Interviewer: The target is mannose-6-phosphate isomerase from Candidatus Peregrinibacteria: MFPVLTNKAMKLRIEEAVAVLKEPWSPVEIGWFNDQVIRLALFRGEYHWHIHEREDEAFLVHNGKLTIQLRDRENIVLHAGEMGVVPKGTEHCPKCEKDTYVLMIEPATLQSEGDR

The starting nanobody, numbered sequentially like the target, is: EVQLVESGGGLVQAGGSLRLFCAASGFPVSNFTTSWLRQAPGKRREWVALILPNGNTYYADSVKDRFTISRDNAKNTVSLQMNSLKPEDTAIYFCARHATVFLYDPDSFRDYWGQGTQVTVSS

In silico complex, binder last:
């Protein structure tokens, strides 16, 4: 019989969740609250430029160093323990020079590949 | 083993209704976010609806108020009721299970997709 997760307070150790990530750019959900999710992913190299027309997206670096490239603006550089928010409608492209583990706090409707 | 099998697709006239089913095996649907996505010819795959483990549901603007996602935990299925269908809804519809790490089960650590079911809306 499978365990039931709903209606229980839950704890996750981020270091344990990181240990099971094998593929880059493949987010896993690690928490659900209201209309938001917390996703965790391994970032490697440079993603593609994309936009979320309706959703803000928060990035928190657990381990590594993330550069969030922004269209026509200064990049945001985040070290471990730092976070930043990319507002809806802002075209951006994450990149990193070494494997970087990132939490994303975002609406459940956000599509990781972008709206277009 | 984890499987998702979509069914219920077919040909329907504009204005009609259709109900899709996603039968899940190898995991309880109540523990995962499940989404419906669709892909029309020559277009990128787009999300349609999702249901979170807490039961909350969300819809793309293009289908809001016409489609309803629901979950039957006893039958381990997720369904998509589609009303007021338009020719623009013609696509292959897929259900997907989103990866998570809370279950300490290696099969939970990756996304899974069904093979899809064709919906064709004529006229």
């Amino acid at each position: 019989m499978f365990p039931v997760l709903t209606n229980k307070a839950m704890k996750l150790r981020i270091e344990e969740a990181v240990a099971v990530l094998k593929e880059p750019w493949s987010p896993v959900e690690i928490g659900w609250f209201n209309d938001q999710v917390i996703r965790l992913a391994l970032f490697r190299g440079e993603y593609h430029w994309h936009i979320h027309e309706r959703e803000d997206e928060a990035f928190l670096v657990h381990n590594g160093k993330l550069t969030i490239q922004l269209r026509d603006r200064e990049n945001i550089v985040l070290h471990a323990g730092e976070m930043g928010v990319v507002p809806k409608g802002t075209e951006h492209c994450p990149k990193c020079e070494k494997d970087t583990y990132v939490l994303m706090i975002e609406p459940a409707t956000l599509q990781s590949e972008g709206d277009r | 083993e984890v499987q998702l099998v979509e069914s219920g697709g077919g040909l329907v006239q504009a204005g009609g209704s259709l109900r899709l089913f996603c039968a899940a095996s190898g995991f309880p649907v109540s523990n995962f976010t499940t989404s419906w996505l669709r892909q029309a010819p020559g277009k990128r795959r787009e999300w349609v609806a999702l249901i979170l483990p807490n039961g909350n549901t969300y819809y793309a603007d293009s289908v809001k108020d016409r489609f309803t996602i629901s979950r039957d935990n006893a039958k381990n299925t997720v369904s998509l009721q589609m009303n007021s269908l338009k020719p623009e809804d013609t696509a292959i519809y897929f259900c997907a299970r989103h990866a998570t790490v809370f279950l300490y089960d290696p099969d939970s650590f990756r996304d899974y997709w069904g093979q899809g079911t064709q919906v064709t809306v004529s006229s």

Designer: Nothing here is measured; every structure and every effect on binding is a model's prediction.

Interviewer: The first design changes the binder's L to M at position 50 and H to D at position 98. L50 rests against target A108, and H98 hydrogen-bonds to target E29. Does it retain less affinity than our reference, the starting nanobody?

Designer: Yes, far less is predicted, and no reliable pose emerges. Aspartate beside the target's E29 probably brings like charges together, though the methionine may share the blame.

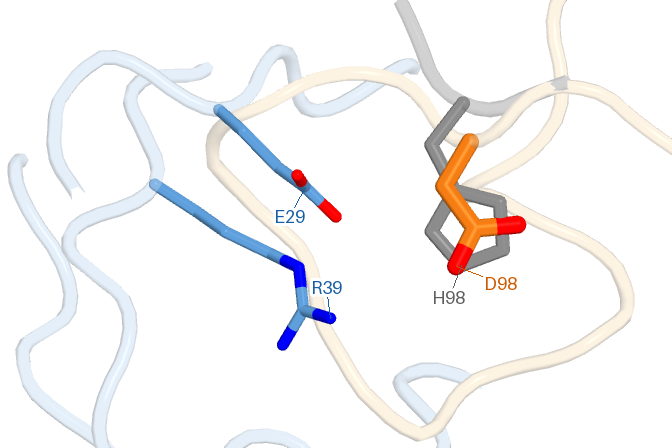
H to D at position 98, overlaid on the earlier pose near target E29 and R39, with the old side chain gray, the new one orange and target residues blue. In every panel, a dashed line is a polar contact in that particular model; the discussion ignores those that don't recur across predictions.

Interviewer: Binder A99, in CDR3, touches target V28 and pairs its backbone with that of target E29. Would A to F at position 99 help or hurt?

Designer: It is predicted to hurt, and the binder's placement becomes uncertain. I suspect a ring is too bulky where the backbones approach so closely.

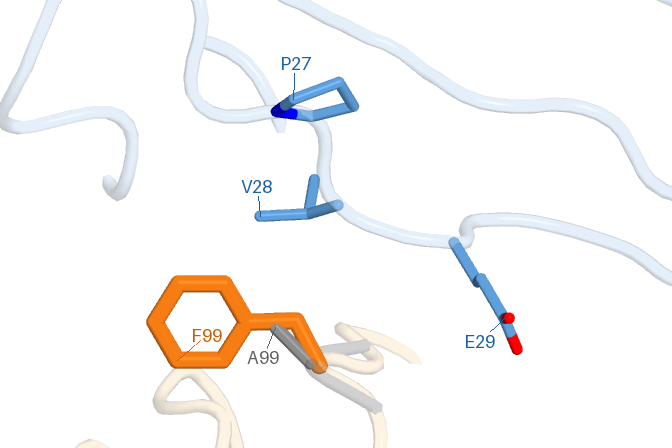
A to F at position 99, with target P27, V28 and E29.

Interviewer: Binder F102 lies against target L5, L12 and W32. Does F to L at position 102 hurt binding?

Designer: No, it helps in the prediction, and this becomes the reference. Leucine keeps target L12 and W32 and trades L5 for I30. A smaller, branched hydrophobic side chain may fit this patch more comfortably.

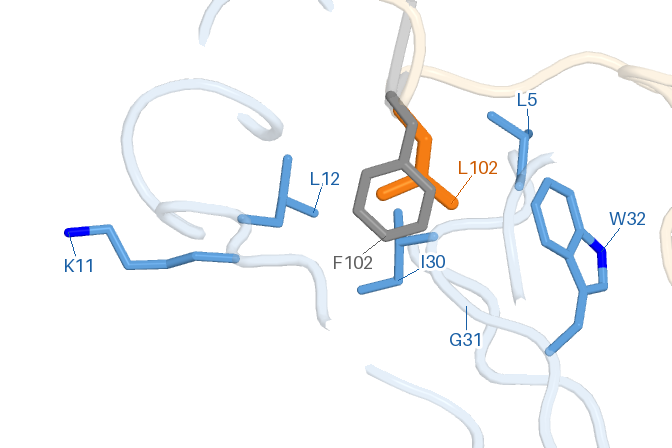
F to L at position 102, with target L5, L12, I30 and W32.

Interviewer: With that leucine against target L12, I30 and W32, should I expect L to R at position 102 to boost binding?

Designer: No, expect a decline. Arginine still reaches target I30 and W32 but loses L12, and burying its charge among nonpolar side chains is probably costly.

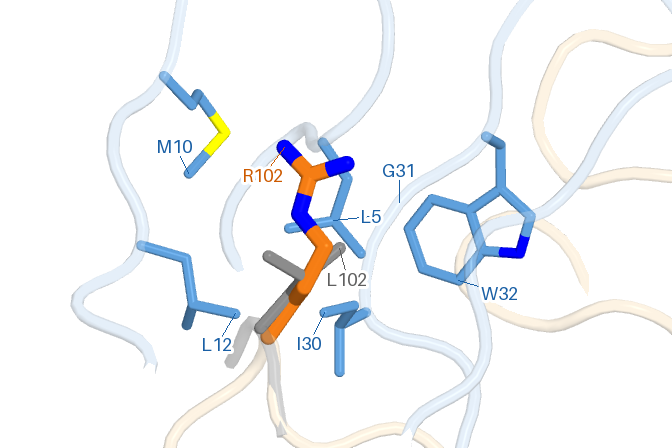
L to R at position 102, with target M10, L12, I30 and W32.

Interviewer: Binder L50, in CDR2, touches target A108. Does the design with L to E at position 50 retain less affinity than the reference?

Designer: Yes, its predicted affinity is far lower, with no dependable pose. The target's alanine offers nothing to balance a charge, so glutamate likely gives up water for little return.

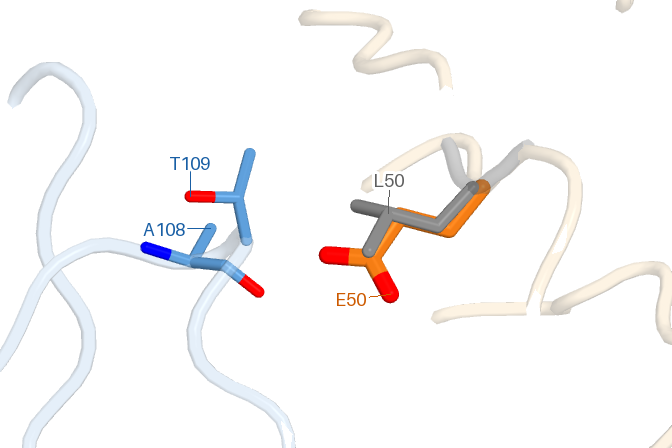
L to E at position 50, overlaid on the earlier pose near target A108 and T109.

Interviewer: Binder Y58 lies across target D35, A108 and T109. Would Y to F at position 58 help or hurt?

Designer: It helps, by the prediction, and is carried forward. Phenylalanine keeps the same neighbours, suggesting that the ring does the work and the hydroxyl is dispensable. Elsewhere, binder N54 gains a hydrogen bond to the backbone of target N34, and binder P28 and L103 pick up target F2 and P3, respectively.

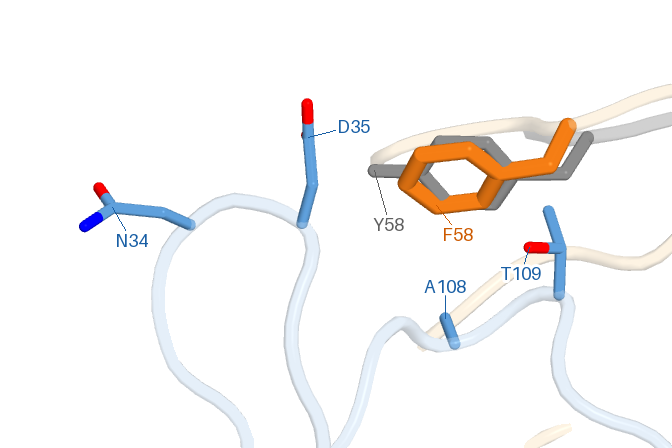
Y to F at position 58, with target D35, A108 and T109.

Interviewer: That phenylalanine has the target's acidic D35 beside it, along with A108 and T109. Does F to R at position 58 hurt binding?

Designer: Yes, it hurts the computed binding. Arginine forms a salt bridge with target D35 and keeps T109, but leaves A108. The charge pair apparently cannot repay the loss of a flat ring against these loops.

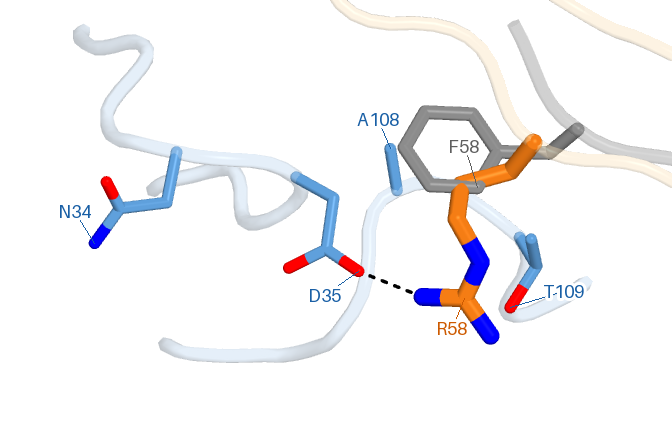
F to R at position 58, with target D35, A108 and T109.

Interviewer: Next come L to I at position 50 and L to F at position 103. Binder L50 touches target A108, while binder L103 meets target F2, P3 and L5. Should I expect a boost?

Designer: Yes, a boost is predicted, and both changes enter the reference. Binder I50 only grazes target A108, T109 and Q111, and binder F103 rests on target L5. These contacts don't explain the gain, and neither change can be credited separately.

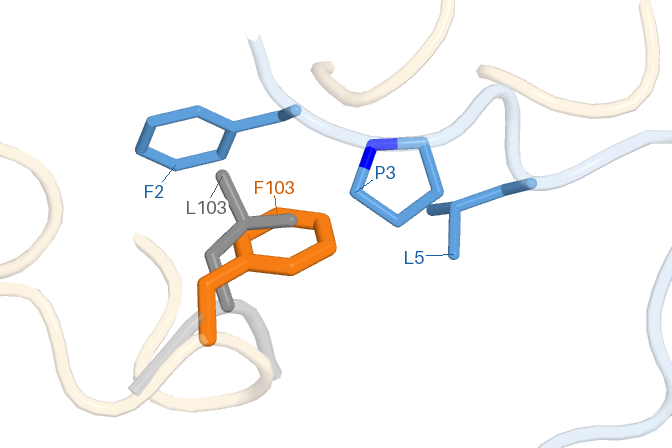
L to F at position 103, with target F2, P3 and L5.

Interviewer: Binder T100 hydrogen-bonds to the backbone of target E29 and touches target W32. Does T to V at position 100 leave less affinity than the reference has?

Designer: Yes, the modelled affinity is lower. Valine has a similar shape and keeps target W32, but lacks the hydroxyl. Losing that hydrogen bond is the likely cost, even though binder V101 gains a backbone bond to target E29.

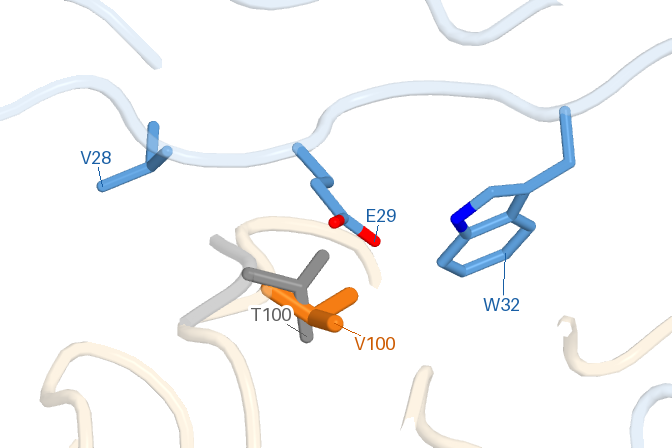
T to V at position 100, with target V28, E29 and W32.

Interviewer: Now take T to V at position 33 with V to I at position 101. Binder T33 hydrogen-bonds to target E29 and W32, and binder V101 nestles among target A17, V20 and V28. Would the pair help or hurt?

Designer: It is predicted to hurt badly, leaving no trustworthy pose. Valine cannot make the threonine's side-chain bonds, and isoleucine may crowd the space between the target's helix and strand. Either or both could be responsible.

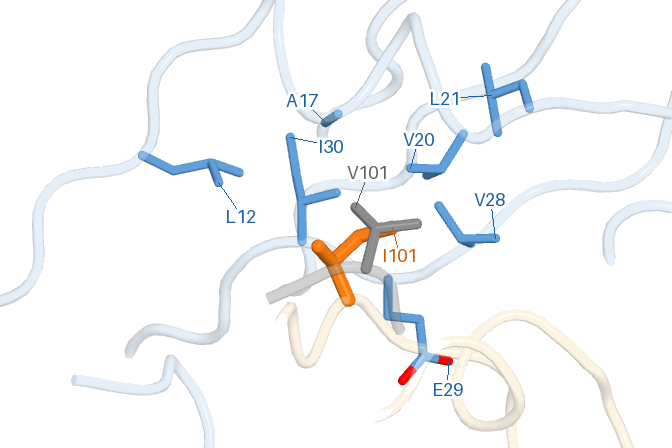
V to I at position 101, with target A17, V20 and V28.

Interviewer: In CDR1, binder S30 just brushes target V4, while binder T33 holds target E29 and W32. Does S to L at position 30, together with T to N at position 33, hurt binding?

Designer: Yes, predicted binding falls sharply, and the complex cannot be modelled with confidence. Asparagine is polar, but may not place its bonding groups where threonine does. The leucine's part remains unresolved.

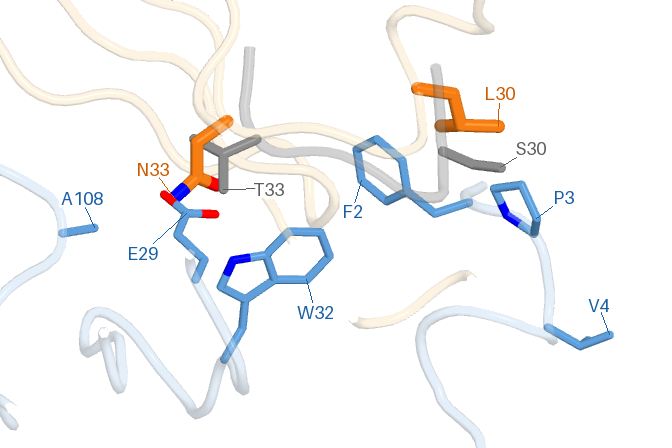
T to N at position 33 and S to L at position 30, with target V4, E29 and W32.

Interviewer: What about changing only that partner of target E29 and W32? Should I expect T to A at position 33 to boost binding?

Designer: No, expect a steep decline, again without a convincing pose. This isolates the binder's threonine and suggests that its small, well-placed hydroxyl matters, which also fits the valine and asparagine designs.

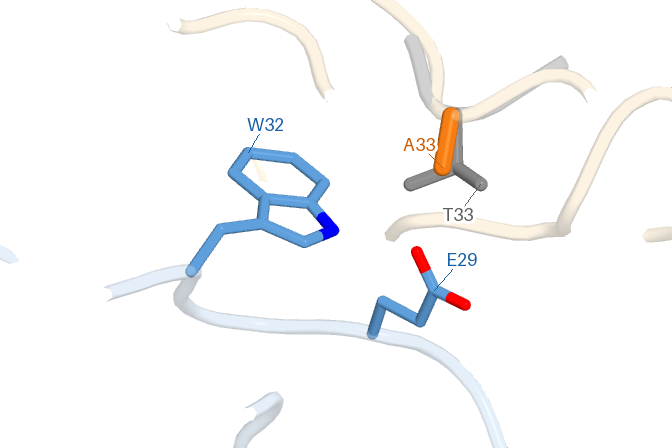
T to A at position 33, with target E29 and W32.

Interviewer: Binder N54 hydrogen-bonds to the backbone of target N34. Does the design with N to Y at position 54 retain less affinity than the reference?

Designer: No, it is predicted to retain about the same, so the reference keeps asparagine. Tyrosine gives up the bond and leans on target L5 and W32 instead. The new packing may roughly offset the loss.

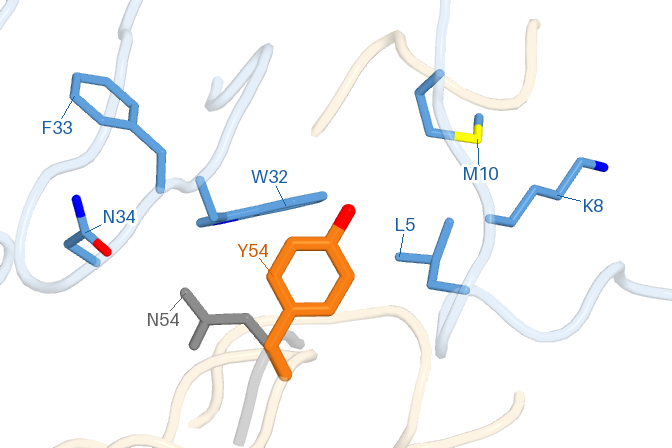
N to Y at position 54, with target L5, W32 and N34.

Interviewer: Consider P to G at position 53 with T to L at position 100. Both old residues touch target W32, and the threonine also bonds to the backbone of target E29. Would that help or hurt?

Designer: It hurts greatly in the prediction. Glycine scarcely reaches target T6 and W32, and leucine touches target E29 and W32 without the hydrogen bond. Binder N31 also loses its bond to the backbone of target L5. The missing hydroxyl probably matters, as with valine, and glycine may loosen CDR2, but their shares can't be separated.

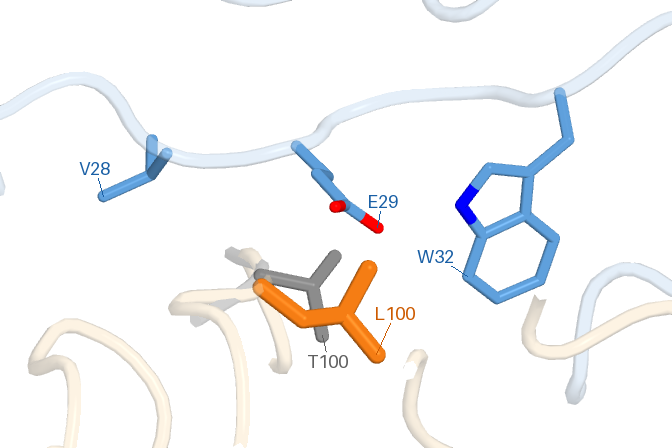
T to L at position 100, with target V28, E29 and W32.

Interviewer: Binder F109 sits against V20 on a target helix. Does F to L at position 109 hurt binding?

Designer: Yes, computed binding weakens. Leucine still touches target V20, but binder V101 loses that residue and gains target I30, while binder Y104 comes into contact with target V20. The larger ring may help hold CDR3 in a more favorable arrangement.

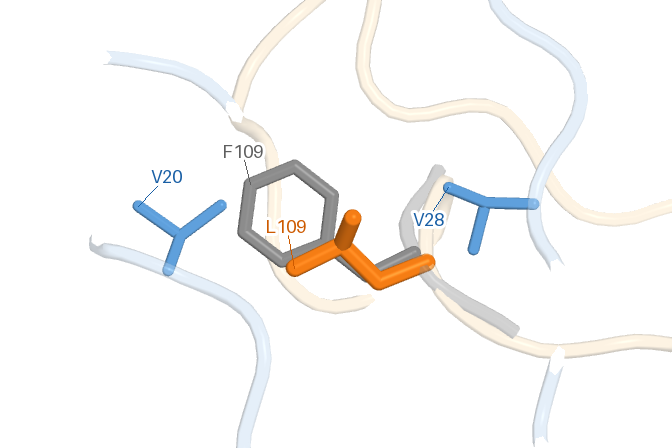
F to L at position 109, with target V20 and V28.

Interviewer: Binder F58 covers target D35, A108 and T109, and binder L102 now meets target M10, L12, I30 and W32. Should I expect a boost from F to Y at position 58 with L to F at position 102?

Designer: No, expect a large decline, with no pose to rely on. This undoes two changes that each helped separately, probably sacrificing fit at both patches. The starting nanobody has a pose with these same residues, so the contacts don't fully explain the severity.

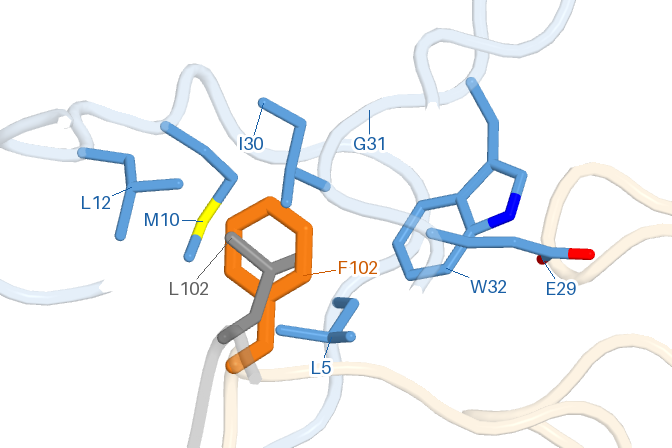
L to F at position 102, with target M10, L12, I30 and W32.

Interviewer: Which design comes out best overall?

Designer: The one combining L to I at position 50, Y to F at position 58, F to L at position 102 and L to F at position 103. Its predicted binding is far better than the starting nanobody's, with moderate confidence in the modelled interface.

Its sequence is: EVQLVESGGGLVQAGGSLRLFCAASGFPVSNFTTSWLRQAPGKRREWVAIILPNGNTFYADSVKDRFTISRDNAKNTVSLQMNSLKPEDTAIYFCARHATVLFYDPDSFRDYWGQGTQVTVSS

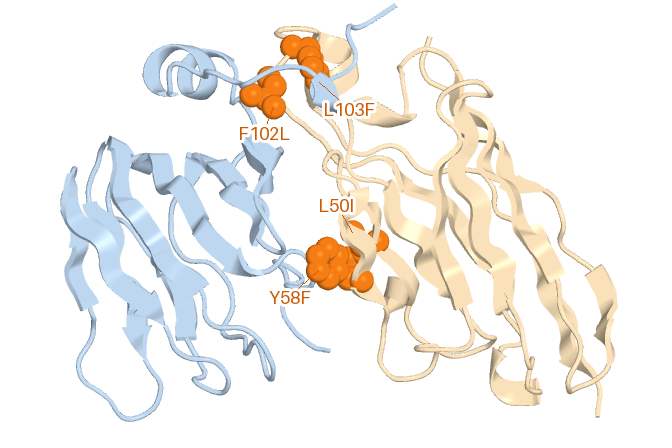
The whole final complex, with the target pale blue, the binder pale orange and side chains that differ from the start as orange spheres.

Interviewer: What does this target want from a binder?

Designer: The predictions favor precise hydrogen bonding around target E29 and W32. On the binder, that means threonines at 33 and 100, a small alanine at 99, and probably histidine at 98, which is never changed alone.

Around that centre they favor well-sized hydrophobic side chains: binder L102 against target L12, I30 and W32, binder F58 across target D35, A108 and T109, and binder F109, probably with V101, against target V20. Binder I50 and F103 are favored as a pair, while position 54 accepts asparagine or tyrosine.

They argue against glutamate at binder position 50, arginine at 58 or 102, a bulky ring at 99, and removing the hydroxyl at either 33 or 100.